Side-chain edits in a minibinder against a stress-response A/B barrel protein

The target was a stress-response A/B barrel domain-containing protein, with this sequence: MKKLLLFTLILLSTYTVNAQQEKHKPVLRHVVMFGWKEGTDAAYINKVVTALSDLKHKIPTIKSFEWGTNNSPENLNNGLTHCFILTFSSESDRDAYLIHPDHKAFVALLNPAPEKVTVFDYWANK

Its binding site lay mainly along a helical stretch from Glu91 to Val107, where charged residues such as Asp95 and Lys104 sat among nonpolar ones such as Ala96, Leu98 and Ile99. The site continued through a loop, Leu110 to Pro114, to Val117 in a strand.

The starting design was a minibinder of 65 residues: QLSPAEQRQVRIEELQRMLVILDQMVADLLEEERQGGDKEAIRQEKEPVPQMVTAAQMEIIRLRQ

The two are predicted to dock like this:
Amino acid sequence: MKKLLLFTLILLSTYTVNAQQEKHKPVLRHVVMFGWKEGTDAAYINKVVTALSDLKHKIPTIKSFEWGTNNSPENLNNGLTHCFILTFSSESDRDAYLIHPDHKAFVALLNPAPEKVTVFDYWANK
Amino acid sequence: QLSPAEQRQVRIEELQRMLVILDQMVADLLEEERQGGDKEAIRQEKEPVPQMVTAAQMEIIRLRQ
């Protein structure tokens, strides 16, 4: 029992070290936030979220994708409710994403447009 | 004579054609970089294009509302 636990802890620590080392490599974050006009159909918003999520399976330069809805209690979101974070290995990979036909097809789905759009790109610091 | 809606649609189609040109410019520069071109020179040549792409996309969205 003790030897198995120690072996498991050693394996977990090697995995965590490798994951931490990889997380320190610089990546480019492409952050997109949407705010919707009051009364915007929830089914339409879900369609937009699904379509944007699906791009990670269609556009090979997307290294990772996540999204969520605002739950900050400070009320400083300025009407932005949905946040999407795409990760790229370089500016060129992000630029290839921006001109990709599937990205343009996604943009064409934005009817009605989000009331608010904020985009913020940065190189991730440790 | 075109109605206001038809004028908006013509403008949308013009913007879509401009986006094709801008996308091809970016694609050509990305291919040059992949083939070993000077990354900083290519970055500088691309520099204005993302703004032009975004402006055209946002105008299309505005015209559809």
């Amino acid at each position: 029992m003790k030897k198995l636990l120690l072996f498991t802890l050693i394996l977990l620590s090697t995995y965590t070290v490798n994951a931490q080392q990889e997380k320190h490599k610089p990546v480019l974050r492409h952050v997109v936030m949407f705010g919707w006009k009051e009364g915007t159909d929830a089914a339409y918003i879900n369609k937009v979220v699904t379509a944007l999520s699906d791009l990670k399976h269609k556009i090979p330069t997307i290294k990772s994708f996540e999204w969520g809805t605002n739950n900050s209690p400070e009320n400083l979101n300025n009407g932005l409710t949905h946040c999407f974070i795409l990760t790229f290995s370089s500016e060129s990979d992000r630029d290839a994403y921006l001109i990709h036909p599937d990205h343009k097809a996604f943009v064409a789905l934005l009817n009605p447009a989000p009331e608010k759009v904020t985009v913020f790109d940065y190189w991730a610091n440790k | 004579q075109l109605s206001p809606a038809e004028q908006r649609q013509v403008r949308i189609e013009e913007l879509q054609r401009m986006l094709v040109i801008l996308d091809q410019m970016v694609a050509d520069l990305l291919e040059e970089e992949r083939q070993g071109g000077d990354k900083e020179a290519i970055r500088q040549e691309k520099e204005p294009v993302p703004q032009m792409v975004t402006a055209a996309q946002m105008e299309i969205i505005r015209l559809r509302q």

Binder helix 1 placed Asp23 against target Ile99 and Lys104, Val26 against Ile99, Leu30 against Ser92 and Ala96, and Glu33 against Ser92. From helix 2, Lys46 paired with target Asp95, and Ile61 rested on target Val107. All structures were computed models, and all binding outcomes were predictions drawn from them rather than measurements.

With the edit K46R, the predicted complex stayed about as strong as that of the starting design. Binder Lys46 had formed a salt bridge with target Asp95. Arginine kept that bridge and also lay against target Ser92, forming a hydrogen bond to it. The added contacts brought no clear advantage, and lysine was retained.

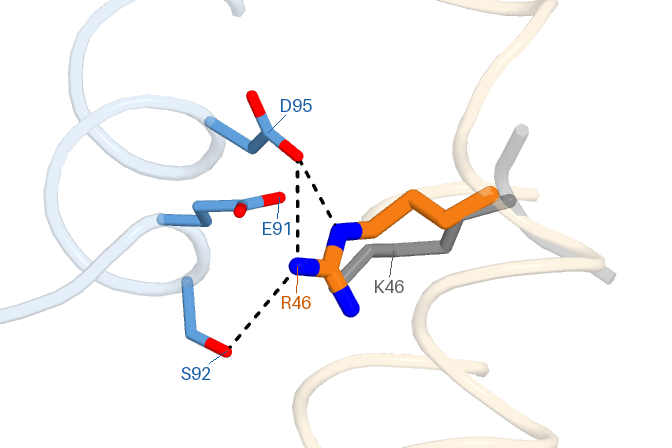
Binder edit K46R beside target Glu91, Ser92 and Asp95, with the old side chain in gray, the new one in orange and target residues in blue. In every panel, a dashed line is a polar contact in that particular model; the text goes by what most predictions agree on, which may be fewer bonds.

In the same binder, R43K did not appreciably alter predicted binding. Arg43, on helix 2, had only grazed target Glu91, whereas lysine formed a salt bridge with it. An ion pair at a protein surface often gains little over the water contacts it replaces, which may have been the case here. The edit was not carried forward.

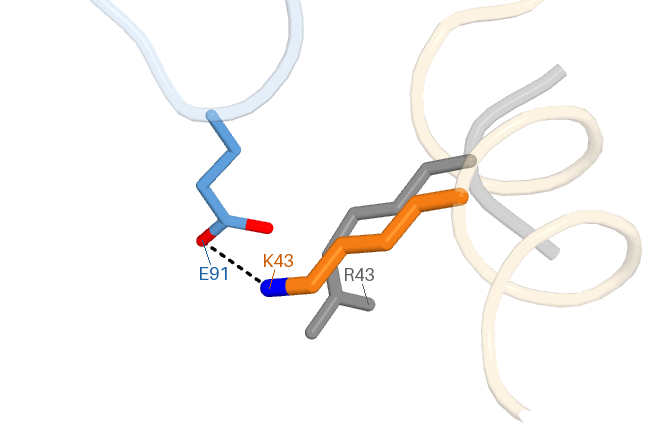
Binder edit R43K beside target Glu91.

E33S was likely a setback for binding. Glu33, on binder helix 1, had made a hydrogen bond to target Ser92, and with serine in its place the binder could not be positioned reliably. Serine can also form hydrogen bonds, but it was probably too short to span the same gap. Glutamate stayed.

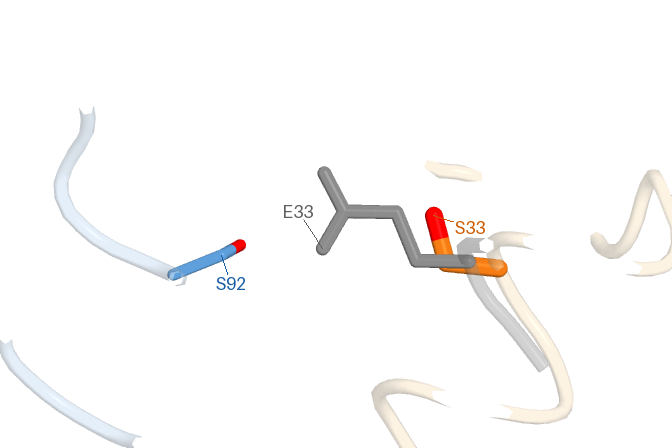
Binder edit E33S near target Ser92, with the variant superimposed on the earlier design's pose.

The I61V variant was predicted to bind the target better than the starting design. Ile61, near the end of binder helix 2, had rested on target Val107, while valine settled against Leu110 and Ala113 in the target's loop. Both side chains are branched and nonpolar, so the loss of one carbon may simply have given a better fit beside the loop. This variant became the best design so far.

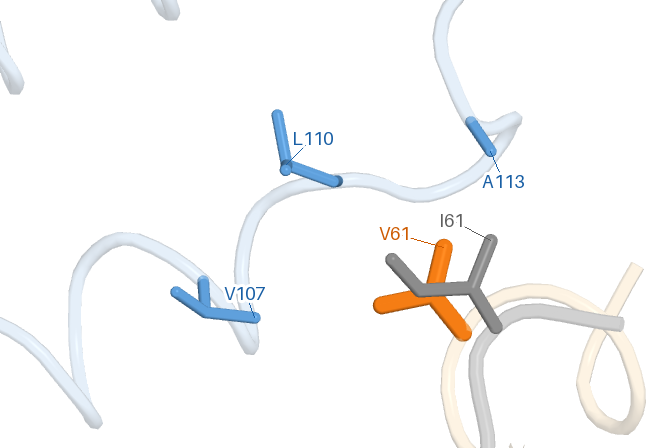
Binder edit I61V among target Val107, Leu110 and Ala113.

K46R, applied to this Val61 binder, yielded predicted binding roughly equivalent to that of the best design so far. Arginine again preserved the packing and salt bridge with target Asp95 and added a hydrogen bond to target Ser92. The two positive side chains appeared interchangeable in both settings, and Lys46 remained.

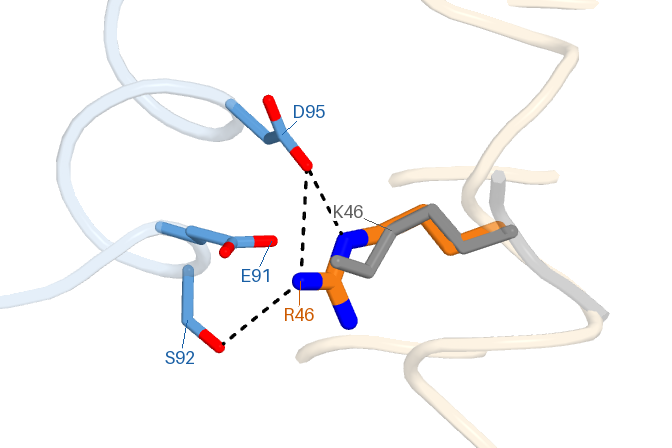
Binder edit K46R in the Val61 design, beside target Glu91, Ser92 and Asp95.

Owing to Q57D, the modeled complex strengthened greatly. Gln57, on binder helix 2, had brushed target Leu98, His103, Lys104 and Val107 without engaging any of them firmly. Aspartate formed a salt bridge with Lys104, and farther along, binder Gln65 came to rest on target Ala113. A short, negative side chain beside a positive partner was presumably worth more than several glancing neutral contacts. The edit joined I61V in the best design so far.

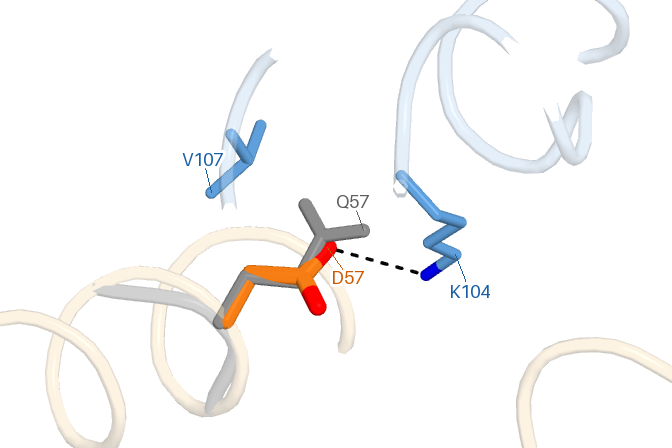
Binder edit Q57D near target Lys104 and Val107, with the old binder superimposed on the new pose.

In this binder, D23K sharply reduced predicted binding. Asp23, on helix 1, had lain against target Ile99 and formed a salt bridge with target Lys104; the lysine variant had no dependable placement on the target. Reversing the charge probably turned attraction to Lys104 into repulsion, which binder Asp57 could not make up for. Asp23 was kept.

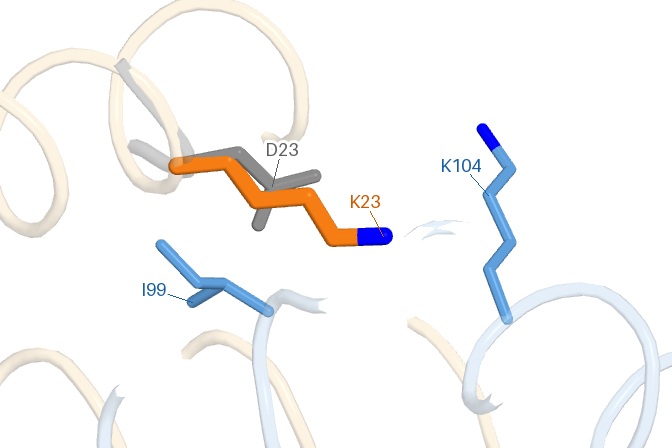
Binder edit D23K with target Ile99 and Lys104.

A27I was likely a step backward for binding. Ala27, on binder helix 1, had scarcely reached target Ile99. Isoleucine packed against it, and binder Arg43 gained a salt bridge with target Glu91, so the contacts alone did not explain the decline. One possibility was crowding, since binder Asp23 and Val26 already lay against Ile99. The edit was dropped.

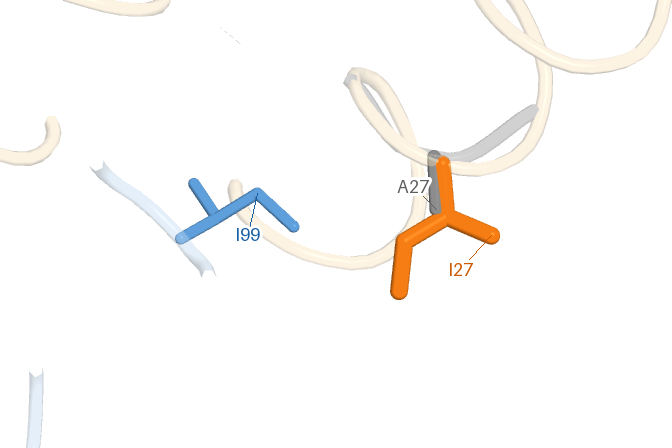
Binder edit A27I beside target Ile99.

The P48K variant was predicted to bind far worse than the best design so far. Neither proline nor lysine at this helix 2 position held a lasting contact with the target. Elsewhere, binder Leu30 gained packing against target Asp95, and binder Lys46 a hydrogen bond to target Ser92, neither of which accounted for the loss. Proline restricts the backbone, so replacing it may have changed how the helix was presented. Pro48 stayed.

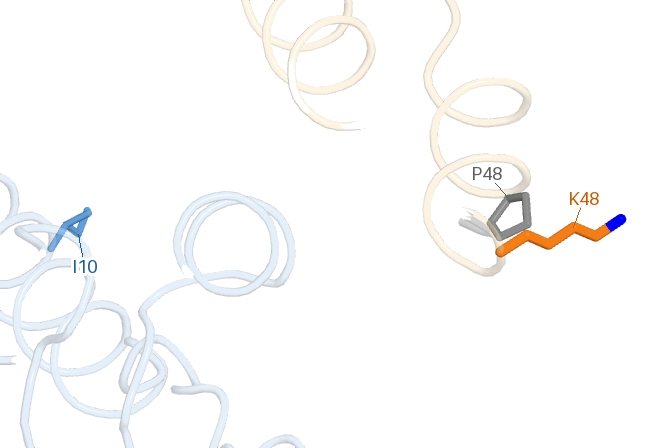
Binder edit P48K, shown with target Ile10.

V26M, applied to the best design so far, yielded a binder of about the same expected affinity. Val26, on helix 1, had packed against target Ile99, and the longer methionine reached both Ile99 and Asp95. Binder Leu30 also gained contact with Asp95 while binder Pro50 lost it, and binder Lys46 added a hydrogen bond to target Ser92. The packing seemed to have been redistributed without net benefit, and valine was retained.

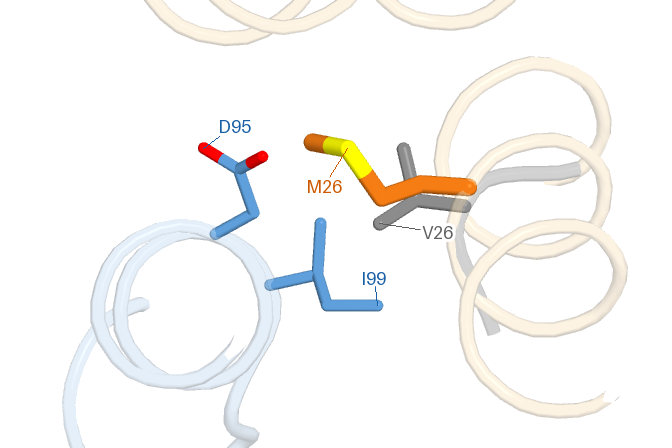
Binder edit V26M beside target Asp95 and Ile99.

After M52Q, the modeled complex held together much as before. Neither methionine nor glutamine at this position on binder helix 2 engaged the target consistently, which probably explained why exchanging a nonpolar side chain for a polar one mattered little. Met52 was left in place.

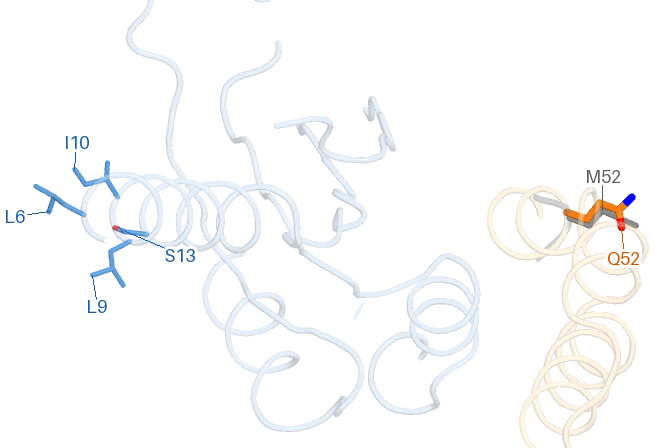
Binder edit M52Q, shown with target Leu6, Leu9, Ile10 and Ser13.

In this binder, R62Y boosted predicted binding. Arg62, near the end of helix 2, had made no persistent contact with the target. Tyrosine lay against target Ala113, while binder Gln65 gave up its packing on that residue. An aromatic ring plausibly suited this largely nonpolar loop better than a flexible, charged chain did. R62Y was carried forward with I61V and Q57D.

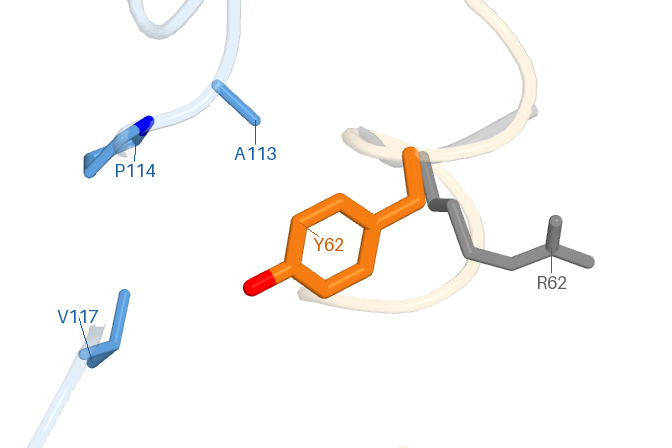
Binder edit R62Y beside target Ala113, Pro114 and Val117.

K46E was likely a severe setback relative to this new best design. Binder Lys46 had formed a salt bridge with target Asp95, and with glutamate there no trustworthy arrangement of the complex emerged. The edit removed the bridging charge and would probably have set two carboxylates against each other. It was not kept.

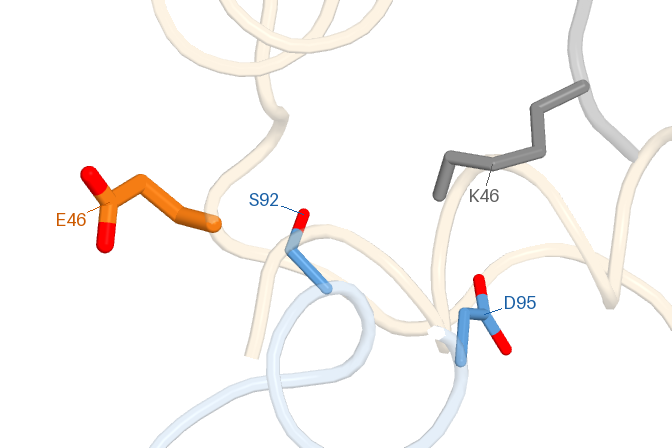
Binder edit K46E near target Ser92 and Asp95, with the variant superimposed on the earlier design's pose.

The K46Y variant was expected to bind the target worse than the best design so far. Tyrosine lost the salt bridge to target Asp95 and found no stable contact of its own. Binder Arg43 gained packing against target Glu91, and binder Gln65 against target Pro112 and Ala113, but these apparently did not replace the ion pair. Lysine remained.

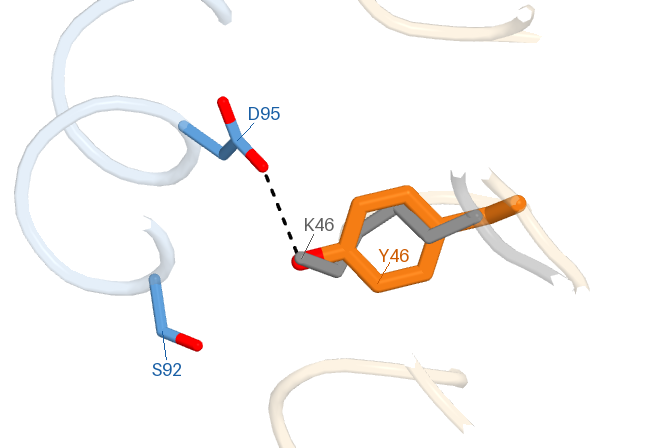
Binder edit K46Y with target Ser92 and Asp95.

K46Q, applied to the same design, yielded a much looser binder in the prediction. Glutamine, polar but uncharged, lost the bridge to target Asp95 and had no regular partner on the target. Binder Arg43 now bridged to Asp95 and packed against target Glu91, and binder Tyr62 made a hydrogen bond to the backbone of target Pro114. A bridge from position 43 thus seemed a poor substitute for one from position 46, although the contacts did not show why glutamine cost more than tyrosine. The edit was set aside.

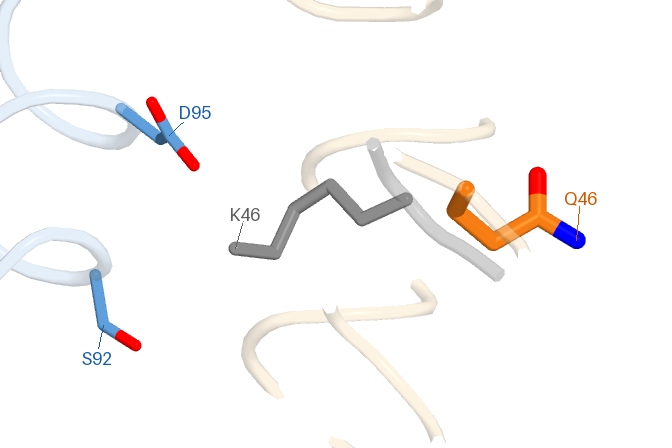
Binder edit K46Q with target Ser92 and Asp95.

Owing to P50F, the modeled complex weakened greatly. Pro50, on binder helix 2, had rested on target Asp95, and phenylalanine spread across Asp95, Leu98 and Ile99. Binder Leu30 also gained contact with Asp95, and binder Gln65 packed against target Pro112 and made a hydrogen bond to the backbone of target Leu110. Binder Val53, however, lost its hold on Ile99. The large ring may have displaced useful packing, or removing proline may have reshaped the helix. Pro50 was retained.

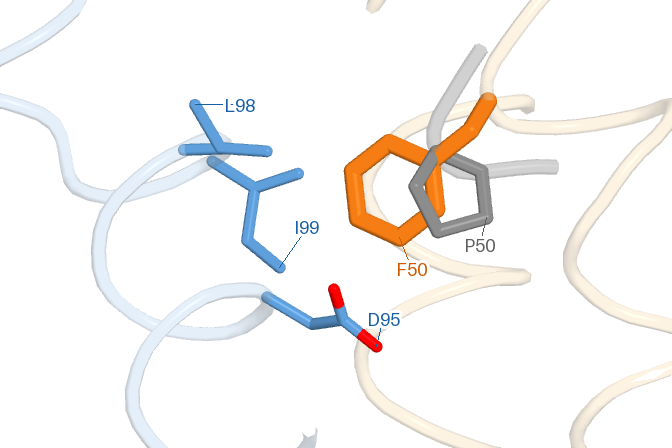
Binder edit P50F beside target Asp95, Leu98 and Ile99.

The best design overall combined Q57D, I61V and R62Y. It had a confidently modeled interface and was predicted to bind far better than the starting design. Its sequence was: QLSPAEQRQVRIEELQRMLVILDQMVADLLEEERQGGDKEAIRQEKEPVPQMVTAADMEIVYLRQ

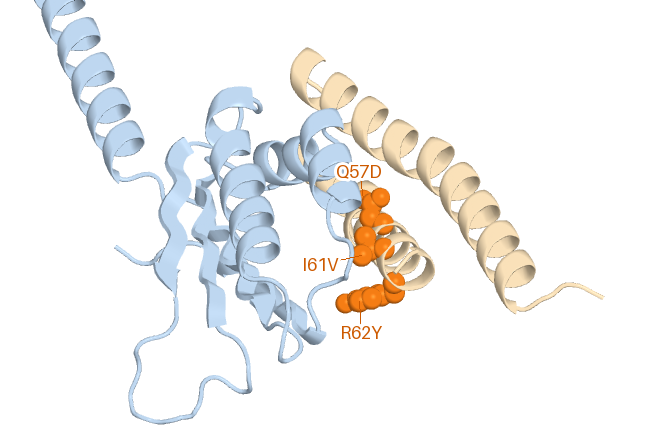
The whole final complex, with the target in pale blue, the binder in pale orange and the side chains changed by Q57D, I61V and R62Y as orange spheres.

The predictions favored a binder that matched the charges of the target's helical stretch. That meant aspartates at binder positions 23 and 57 facing target Lys104, and lysine or arginine at 46 facing target Asp95, along with a glutamate at 33 long enough to reach target Ser92. Nonpolar side chains filled the space between: valine or methionine at 26 and valine at 53 on target Ile99, and leucine at 30 on target Ser92 and Ala96. Toward the target's loop, the models preferred a compact valine at 61 against Val107, Leu110 and Ala113, and a tyrosine at 62 against Ala113, whose backbone also formed a hydrogen bond with binder Gln65.

The predictions disfavored reversing the charge at binder position 23 or 46, neutralizing it at 46, and shortening Glu33 to serine. They also favored keeping Ala27, Pro48 and Pro50, since the larger replacements tried there lowered predicted binding even as new contacts appeared.